The target, a CHY-type domain-containing protein: MTAWENAGHQVALRGVRMDAHTRCAHYHSLIDVIALKHHCCGIYYPCHLCHGELAGHEAMPWPADKFDEPAVLCGVCSTQLSPAQYLEADSCPNCQALFNPGCKAHRHLYFEADSGS

The starting design, a 67-residue minibinder with three helices: SDADELEAFRRAMVEEYERLYERALAHAPDGETEDEIYDRVQREFDRRNPEFARRYDRLLRRARRAG

The two are predicted to dock like this:
């Protein structure tokens, strides 16, 4: 896996029929290239459906008070971003791979809402 | 410059995605899930932009060669 092959960093990464750029069976457009760290287990999954199929426990959204910690993986180059960095970026700051804007439309599945919404 | 062309293309595609999501959300039938909305928007984007991935990759390679 590309995420495991980068020297100096290892990430726990799982996905359903995942390709080398962390696309999965559920979301496999050419720009579905991120994986998200799940706070419940510390494992990256390409999407919430992958977590639902593989993890064996309920997902916990990434805590709002940890938005400066790494929790998003660029599946093209294995750079890790914090949720704060990811939510402001249209592309990977290291390799310029375009991030699917649709994933941010699902942000409440992955990142805790901060206030009384 | 090649970097400016890449950025302009990226921004245009993000804006198109955002418009499609706004429209899809405004017209979502009762019971349509967020995953179903995601899929429907992705299919519409792909229909409108059949060469998107090839064009983005070409622009990216050009920008990297220039510097």
């Amino acid at each position: 896996m590309t995420a495991w092959e980068n020297a100096g960093h290892q990430v726990a990464l799982r996905g359903v029929r995942m390709d080398a750029h962390t696309r999965c069976a559920h979301y496999h457009s050419l720009i579905d290239v991120i994986a998200l760290k799940h706070h419940c287990c510390g494992i990256y999954y390409p999407c919430h459906l992958c977590h639902g199929e593989l993890a064996g426990h309920e997902a916990m959204p990434w805590p709002a008070d940890k938005f400066d910690e790494p929790a998003v993986l660029c599946g093209v180059c294995s750079t890790q971003l914090s949720p704060a960095q990811y939510l402001e970026a249209d592309s990977c700051p290291n390799c310029q791979a375009l991030f699917n804007p649709g994933c941010k439309a699902h942000r409440h599945l992955y990142f805790e809402a901060d206030s009384g919404s | 410059s090649d970097a400016d062309e890449l950025e302009a293309f990226r921004r245009a595609m993000v804006e198109e995605y955002e418009r499609l999501y706004e429209r899809a959300l405004a017209h979502a039938p009762d019971g349509e899930t967020e995953d179903e909305i995601y899929d429907r928007v992705q299919r519409e984007f792909d229909r409108r932009n059949p060469e998107f991935a090839r064009r983005y990759d070409r622009l990216l390679r050009r920008a990297r060669r220039a510097g």

The target site comprised loops at H26–D32 and D90–N100, plus helical residues H48, L49 and several between P101 and L109. Target L30, I31, L98 and P101 offered nonpolar surface among polar neighbours.

All structures and binding changes came from a model's predictions of the interface, not from measurement. Each variant was made from, and compared with, the best design so far, called the reference. Residues belong to the binder unless marked as the target's.

## Variant 1: E34D and L60E

E34 in helix 2 hydrogen-bonded to target H106 and H108, and L60 in helix 3 rested on target Q96. As a result of these edits, predicted affinity fell. No reliable bound arrangement emerged, and neither edit could be blamed alone.

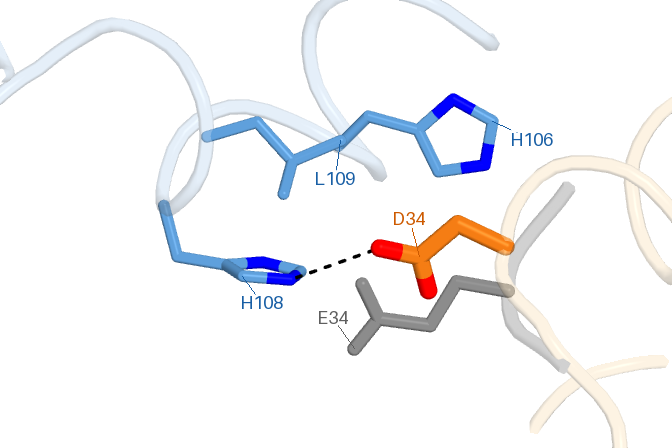
E34D beside target H106 and H108, with the old side chain gray, the new one orange and target residues blue. Only one of the repeated predictions is pictured each time, with dashes for its possible hydrogen bonds; only those that persist from model to model count as bonds in the text.

## Variant 2: V14R

V14 in helix 1 lay against target D90 and P101. Checked in silico, V14R looked like a large downgrade. The binder could not be placed reliably; arginine was probably too bulky here, despite the nearby acid.

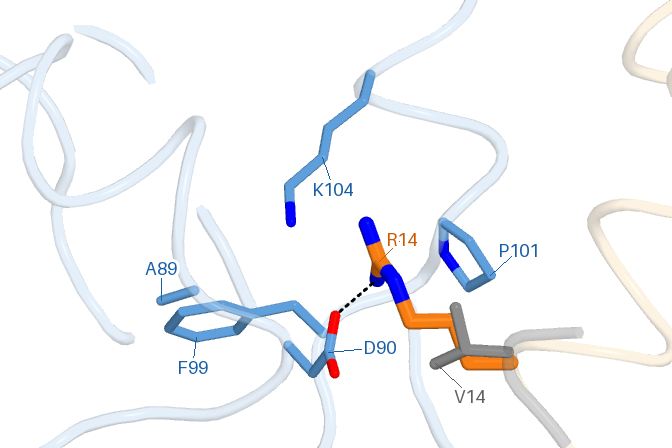
V14R near target D90, F99 and P101.

## Variant 3: L60P

L60 touched target Q96. With proline there, the complex was predicted to form far less readily. Its geometry was uncertain, but proline lacks a backbone amide hydrogen and may have disrupted helix 3.

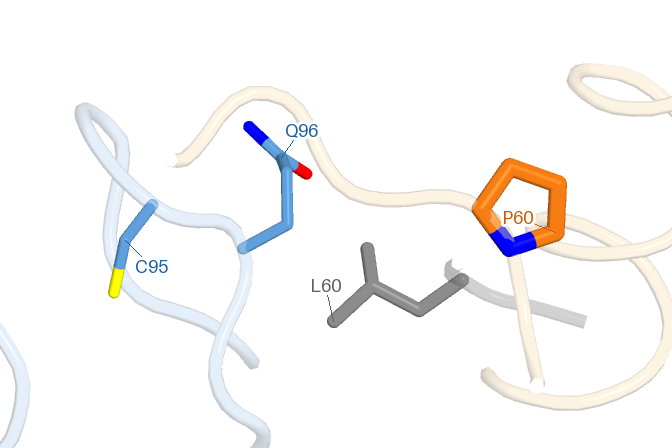
L60P laid onto the reference pose, near target C95 and Q96.

## Variant 4: R10K and Q42N

R10 in helix 1 contacted target D90 and L98 and hydrogen-bonded to target S91; Q42 in helix 2 met target S29 and N100. Together the edits raised predicted affinity, and both were kept. K10 hydrogen-bonded to target Q96 as well as S91, while N42 preserved the glutamine's contacts. The shorter side chains may have fitted more closely, though their effects were not separated.

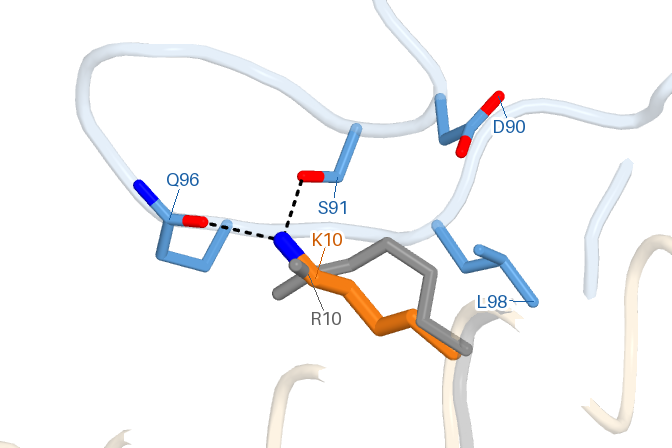
R10K among target D90, S91, Q96 and L98.

## Variant 5: Y38M

Y38 in helix 2 lay against target Y27, G102 and H106 and hydrogen-bonded to target D32 and N100. In silico, Y38M looked like an upgrade, and it joined the reference. Methionine gave up those bonds but reached target C103, while D35 settled against target H48 and L49, and R11 formed a salt bridge with target D90. A slimmer, flexible side chain probably let the surfaces close together.

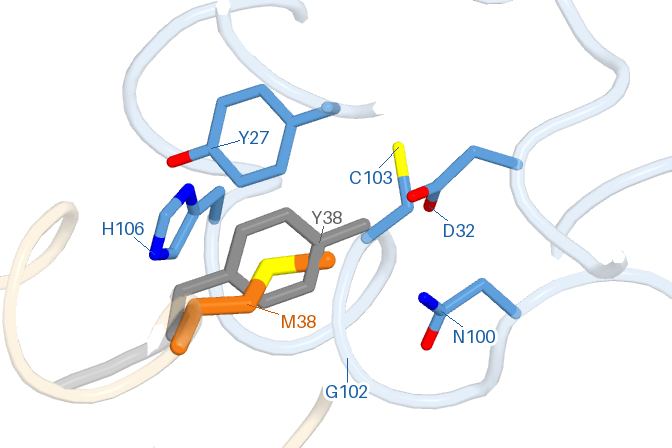
Y38M among target Y27, G102, C103 and H106.

## Variant 6: K10F

K10 hydrogen-bonded to target S91 and Q96 and touched target L98. After K10F, the complex was expected to form far less readily. No dependable pose was found; a rigid ring unable to donate hydrogen bonds presumably suited this polar spot poorly.

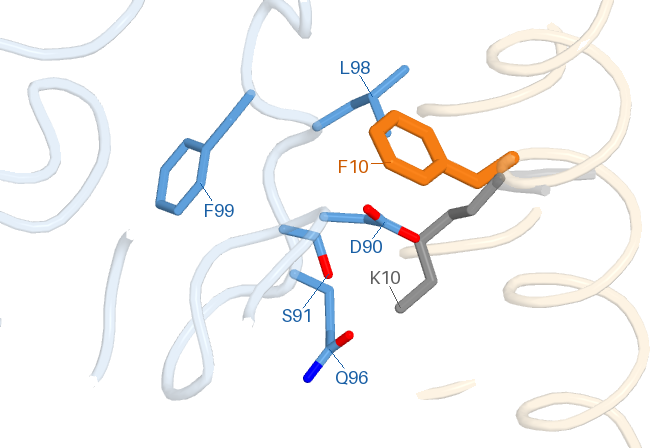
K10F laid onto the reference pose, near target S91, Q96 and L98.

## Variant 7: F45Y

F45 in helix 2 leaned on target I31. The edit cost a great deal of predicted affinity. Y45 still touched that residue, though R11 lost its salt bridge. Burying a hydroxyl may have been costly, but the contacts did not clearly explain so large a drop.

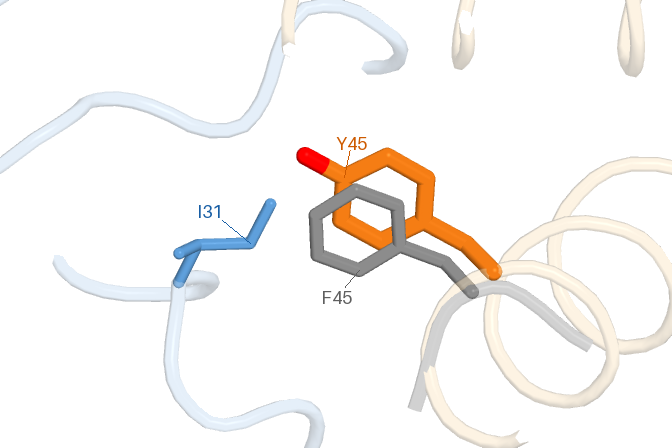
F45Y beside target I31.

## Variant 8: L6R and Y17A

In helix 1, L6 grazed target Q96, while Y17 covered target I31 and N100–G102, with a hydrogen bond to target N100. Modelled together, the edits looked like a downgrade. R6 found no steady partner, A17 touched only target P101, and E18 approached the like-charged target D90. Losing the ring plausibly mattered, although L6R may have contributed.

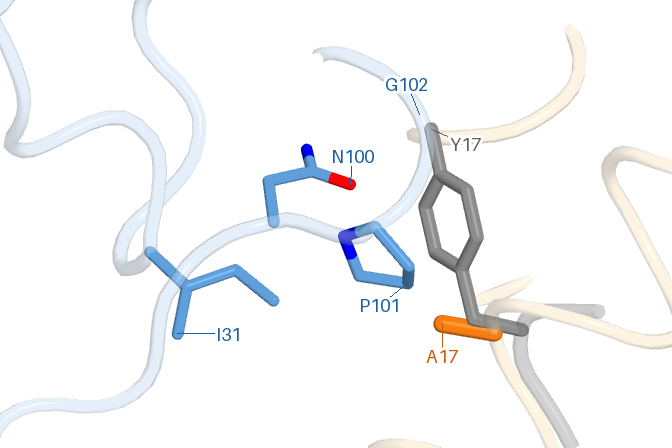
Y17A near target I31, N100, P101 and G102.

## Variant 9: Y17R

Y17 spanned target I31 and N100–G102. With arginine in its place, the complex was predicted to form far less readily. R17 kept the hydrogen bond to target N100 but covered less of the patch, and M38 and F45 each lost a contact. This suggested that the aromatic face mattered beyond the hydrogen bond.

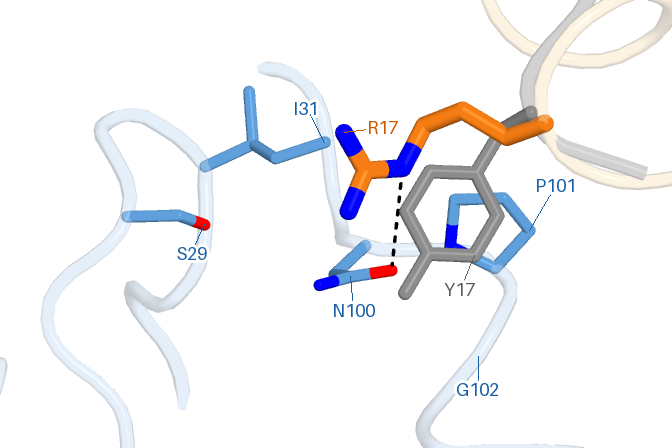
Y17R near target I31, N100 and P101.

## Variant 10: F45W

F45 contacted only target I31. As a result of F45W, predicted affinity rose, and the edit was carried forward. Tryptophan reached target L30 as well, so its broader ring probably covered this nonpolar pair better.

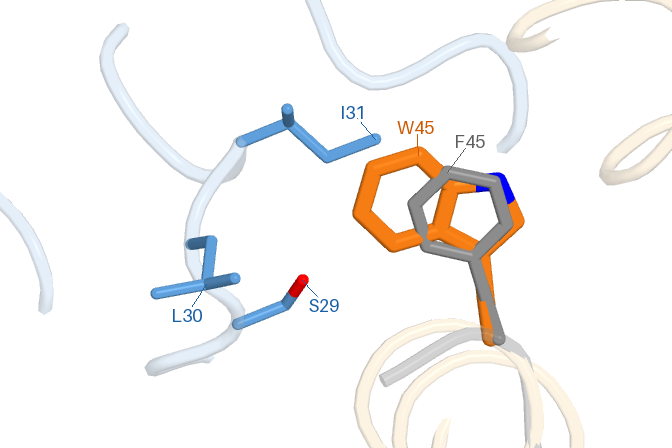
F45W beside target S29, L30 and I31.

## Variant 11: K10N and A63V

K10 hydrogen-bonded to target S91 and Q96, whereas A63 in helix 3 had no lasting contact. Checked computationally, the pair looked like a severe downgrade. N10 touched target L98 but made neither bond, and V63 merely brushed target Q96. Asparagine was perhaps too short, though its effect was not isolated.

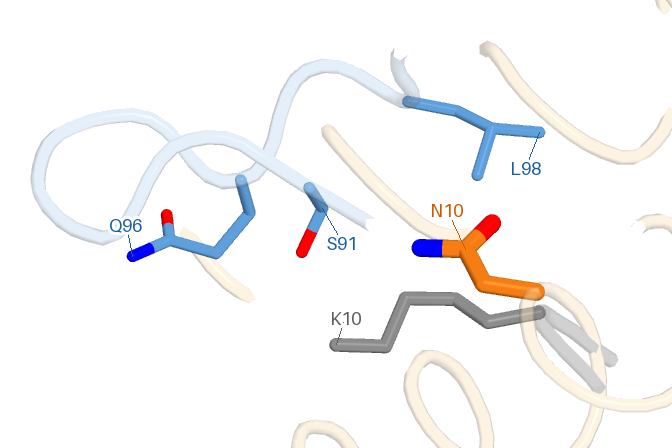
K10N near target S91, Q96 and L98.

## Variant 12: N49I and Y56Q

Loop residue N49 skimmed target L30; Y56 in helix 3 lay on target A97 and L98 and hydrogen-bonded to the backbone of target Q96. With both edits, the complex was expected to form much less readily. I49 met target S29 and I31, and Q56 kept the backbone bond, but the binder shifted and Y17 lost hold of target N100. Either edit could have caused that rearrangement.

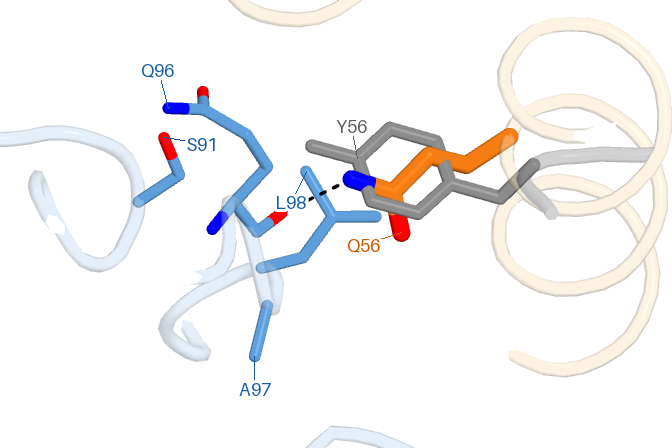
Y56Q near target Q96, A97 and L98.

## Variant 13: V14T

V14 sat against target D90 and P101. Predicted affinity was essentially neither gained nor lost, so the reference kept valine. T14 retained only the contact with target P101, but its valine-like shape apparently sufficed.

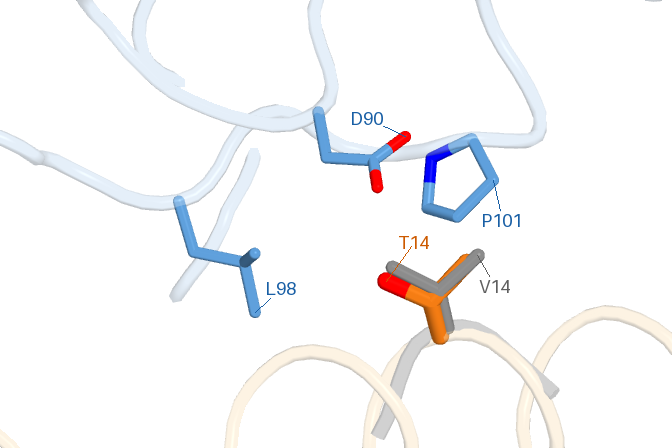
V14T near target D90, L98 and P101.

## Variant 14: E34L and W45Y

E34 hydrogen-bonded to target H106 and H108, and W45 covered target L30 and I31. In silico, this looked like a large downgrade. L34 touched target H106 without either bond, and Y45 had no stable contact. Tyrosine had already fared poorly at 45, so the cost of E34L remained unclear.

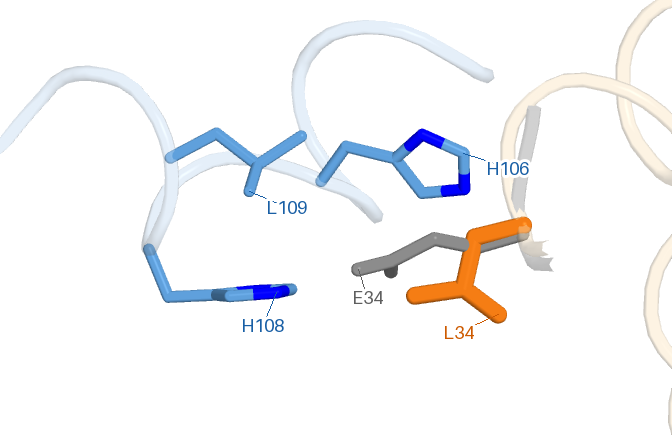
E34L beside target H106, H108 and L109.

## Variant 15: F52L

F52 in helix 3 bridged target L30, I31 and L98. After F52L, the complex was predicted to form far less readily. Leucine held none of these contacts steadily, probably lacking the reach to join the two target loops.

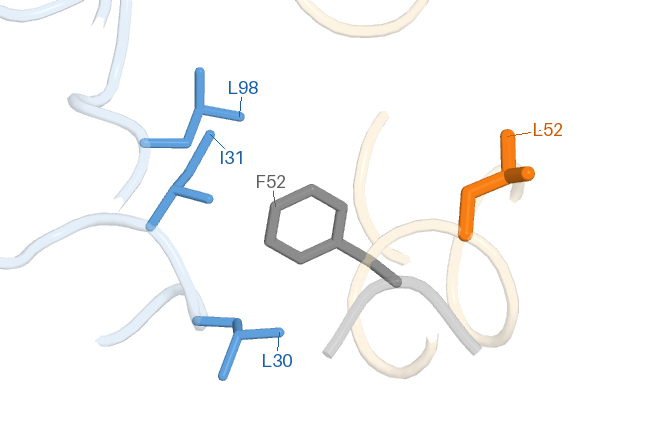
F52L among target L30, I31 and L98.

## Variant 16: D39Q and A53S

Neither D39 in helix 2 nor A53 in helix 3 consistently touched the target. The edits brought a gain in predicted affinity, and both entered the reference. Q39 hydrogen-bonded to the backbone of target H26 and lay against target Y27, while S53 only grazed target L30. Glutamine's longer reach was a plausible reason, but neither edit was tested alone.

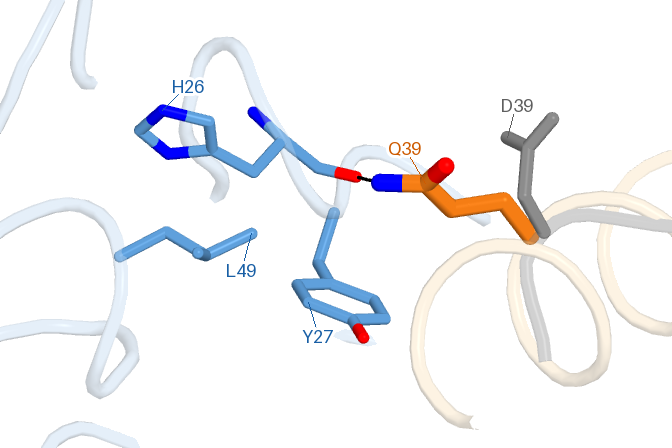
D39Q near target H26, Y27 and L49.

## Variant 17: Q39L and Y56M

Q39 engaged target H26 and Y27, and Y56 engaged target Q96–L98. In the model, the pair looked like a wash and was not kept. Both hydrogen bonds to the target backbone vanished, although L39 still touched target Y27 and M56 brushed target Q96. New packing of M13 on target L98 and Y17 on target I31 may have compensated.

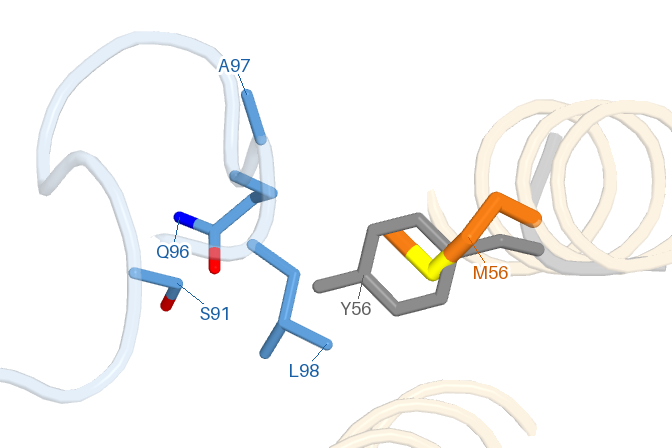
Y56M near target Q96, A97 and L98.

## The final design

The best design was variant 16, which carried R10K, Y38M, D39Q, Q42N, F45W and A53S and was predicted to bind far better than the start, with a confidently modelled interface.

Its sequence: SDADELEAFKRAMVEEYERLYERALAHAPDGETEDEIMQRVNREWDRRNPEFSRRYDRLLRRARRAG

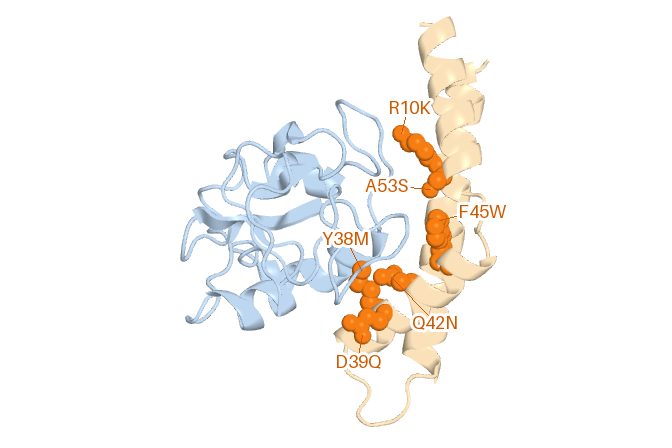
The final complex, with the target pale blue, the binder pale orange and side chains changed from the start as orange spheres.

For this target, the predictions favored aromatic rings over the nonpolar patches: Y17 around target P101, W45 on target L30 and I31, and F52 linking that pair to target L98. They also favored flexible methionine at 38 and a small branched residue at 14.

Around this core, the preferred design placed hydrogen-bonding side chains: K10 toward target S91 and Q96, E34 and D35 toward target histidines, and Q39, N42 and D46 along the target's H26–D32 loop. Y56, L60 and R64 lined target C95–L98, although the bonds from 39 and 56 appeared replaceable.

The predictions disfavored arginine at 14 or 17, phenylalanine at 10, tyrosine at 45, leucine at 52 and proline at 60 within helix 3.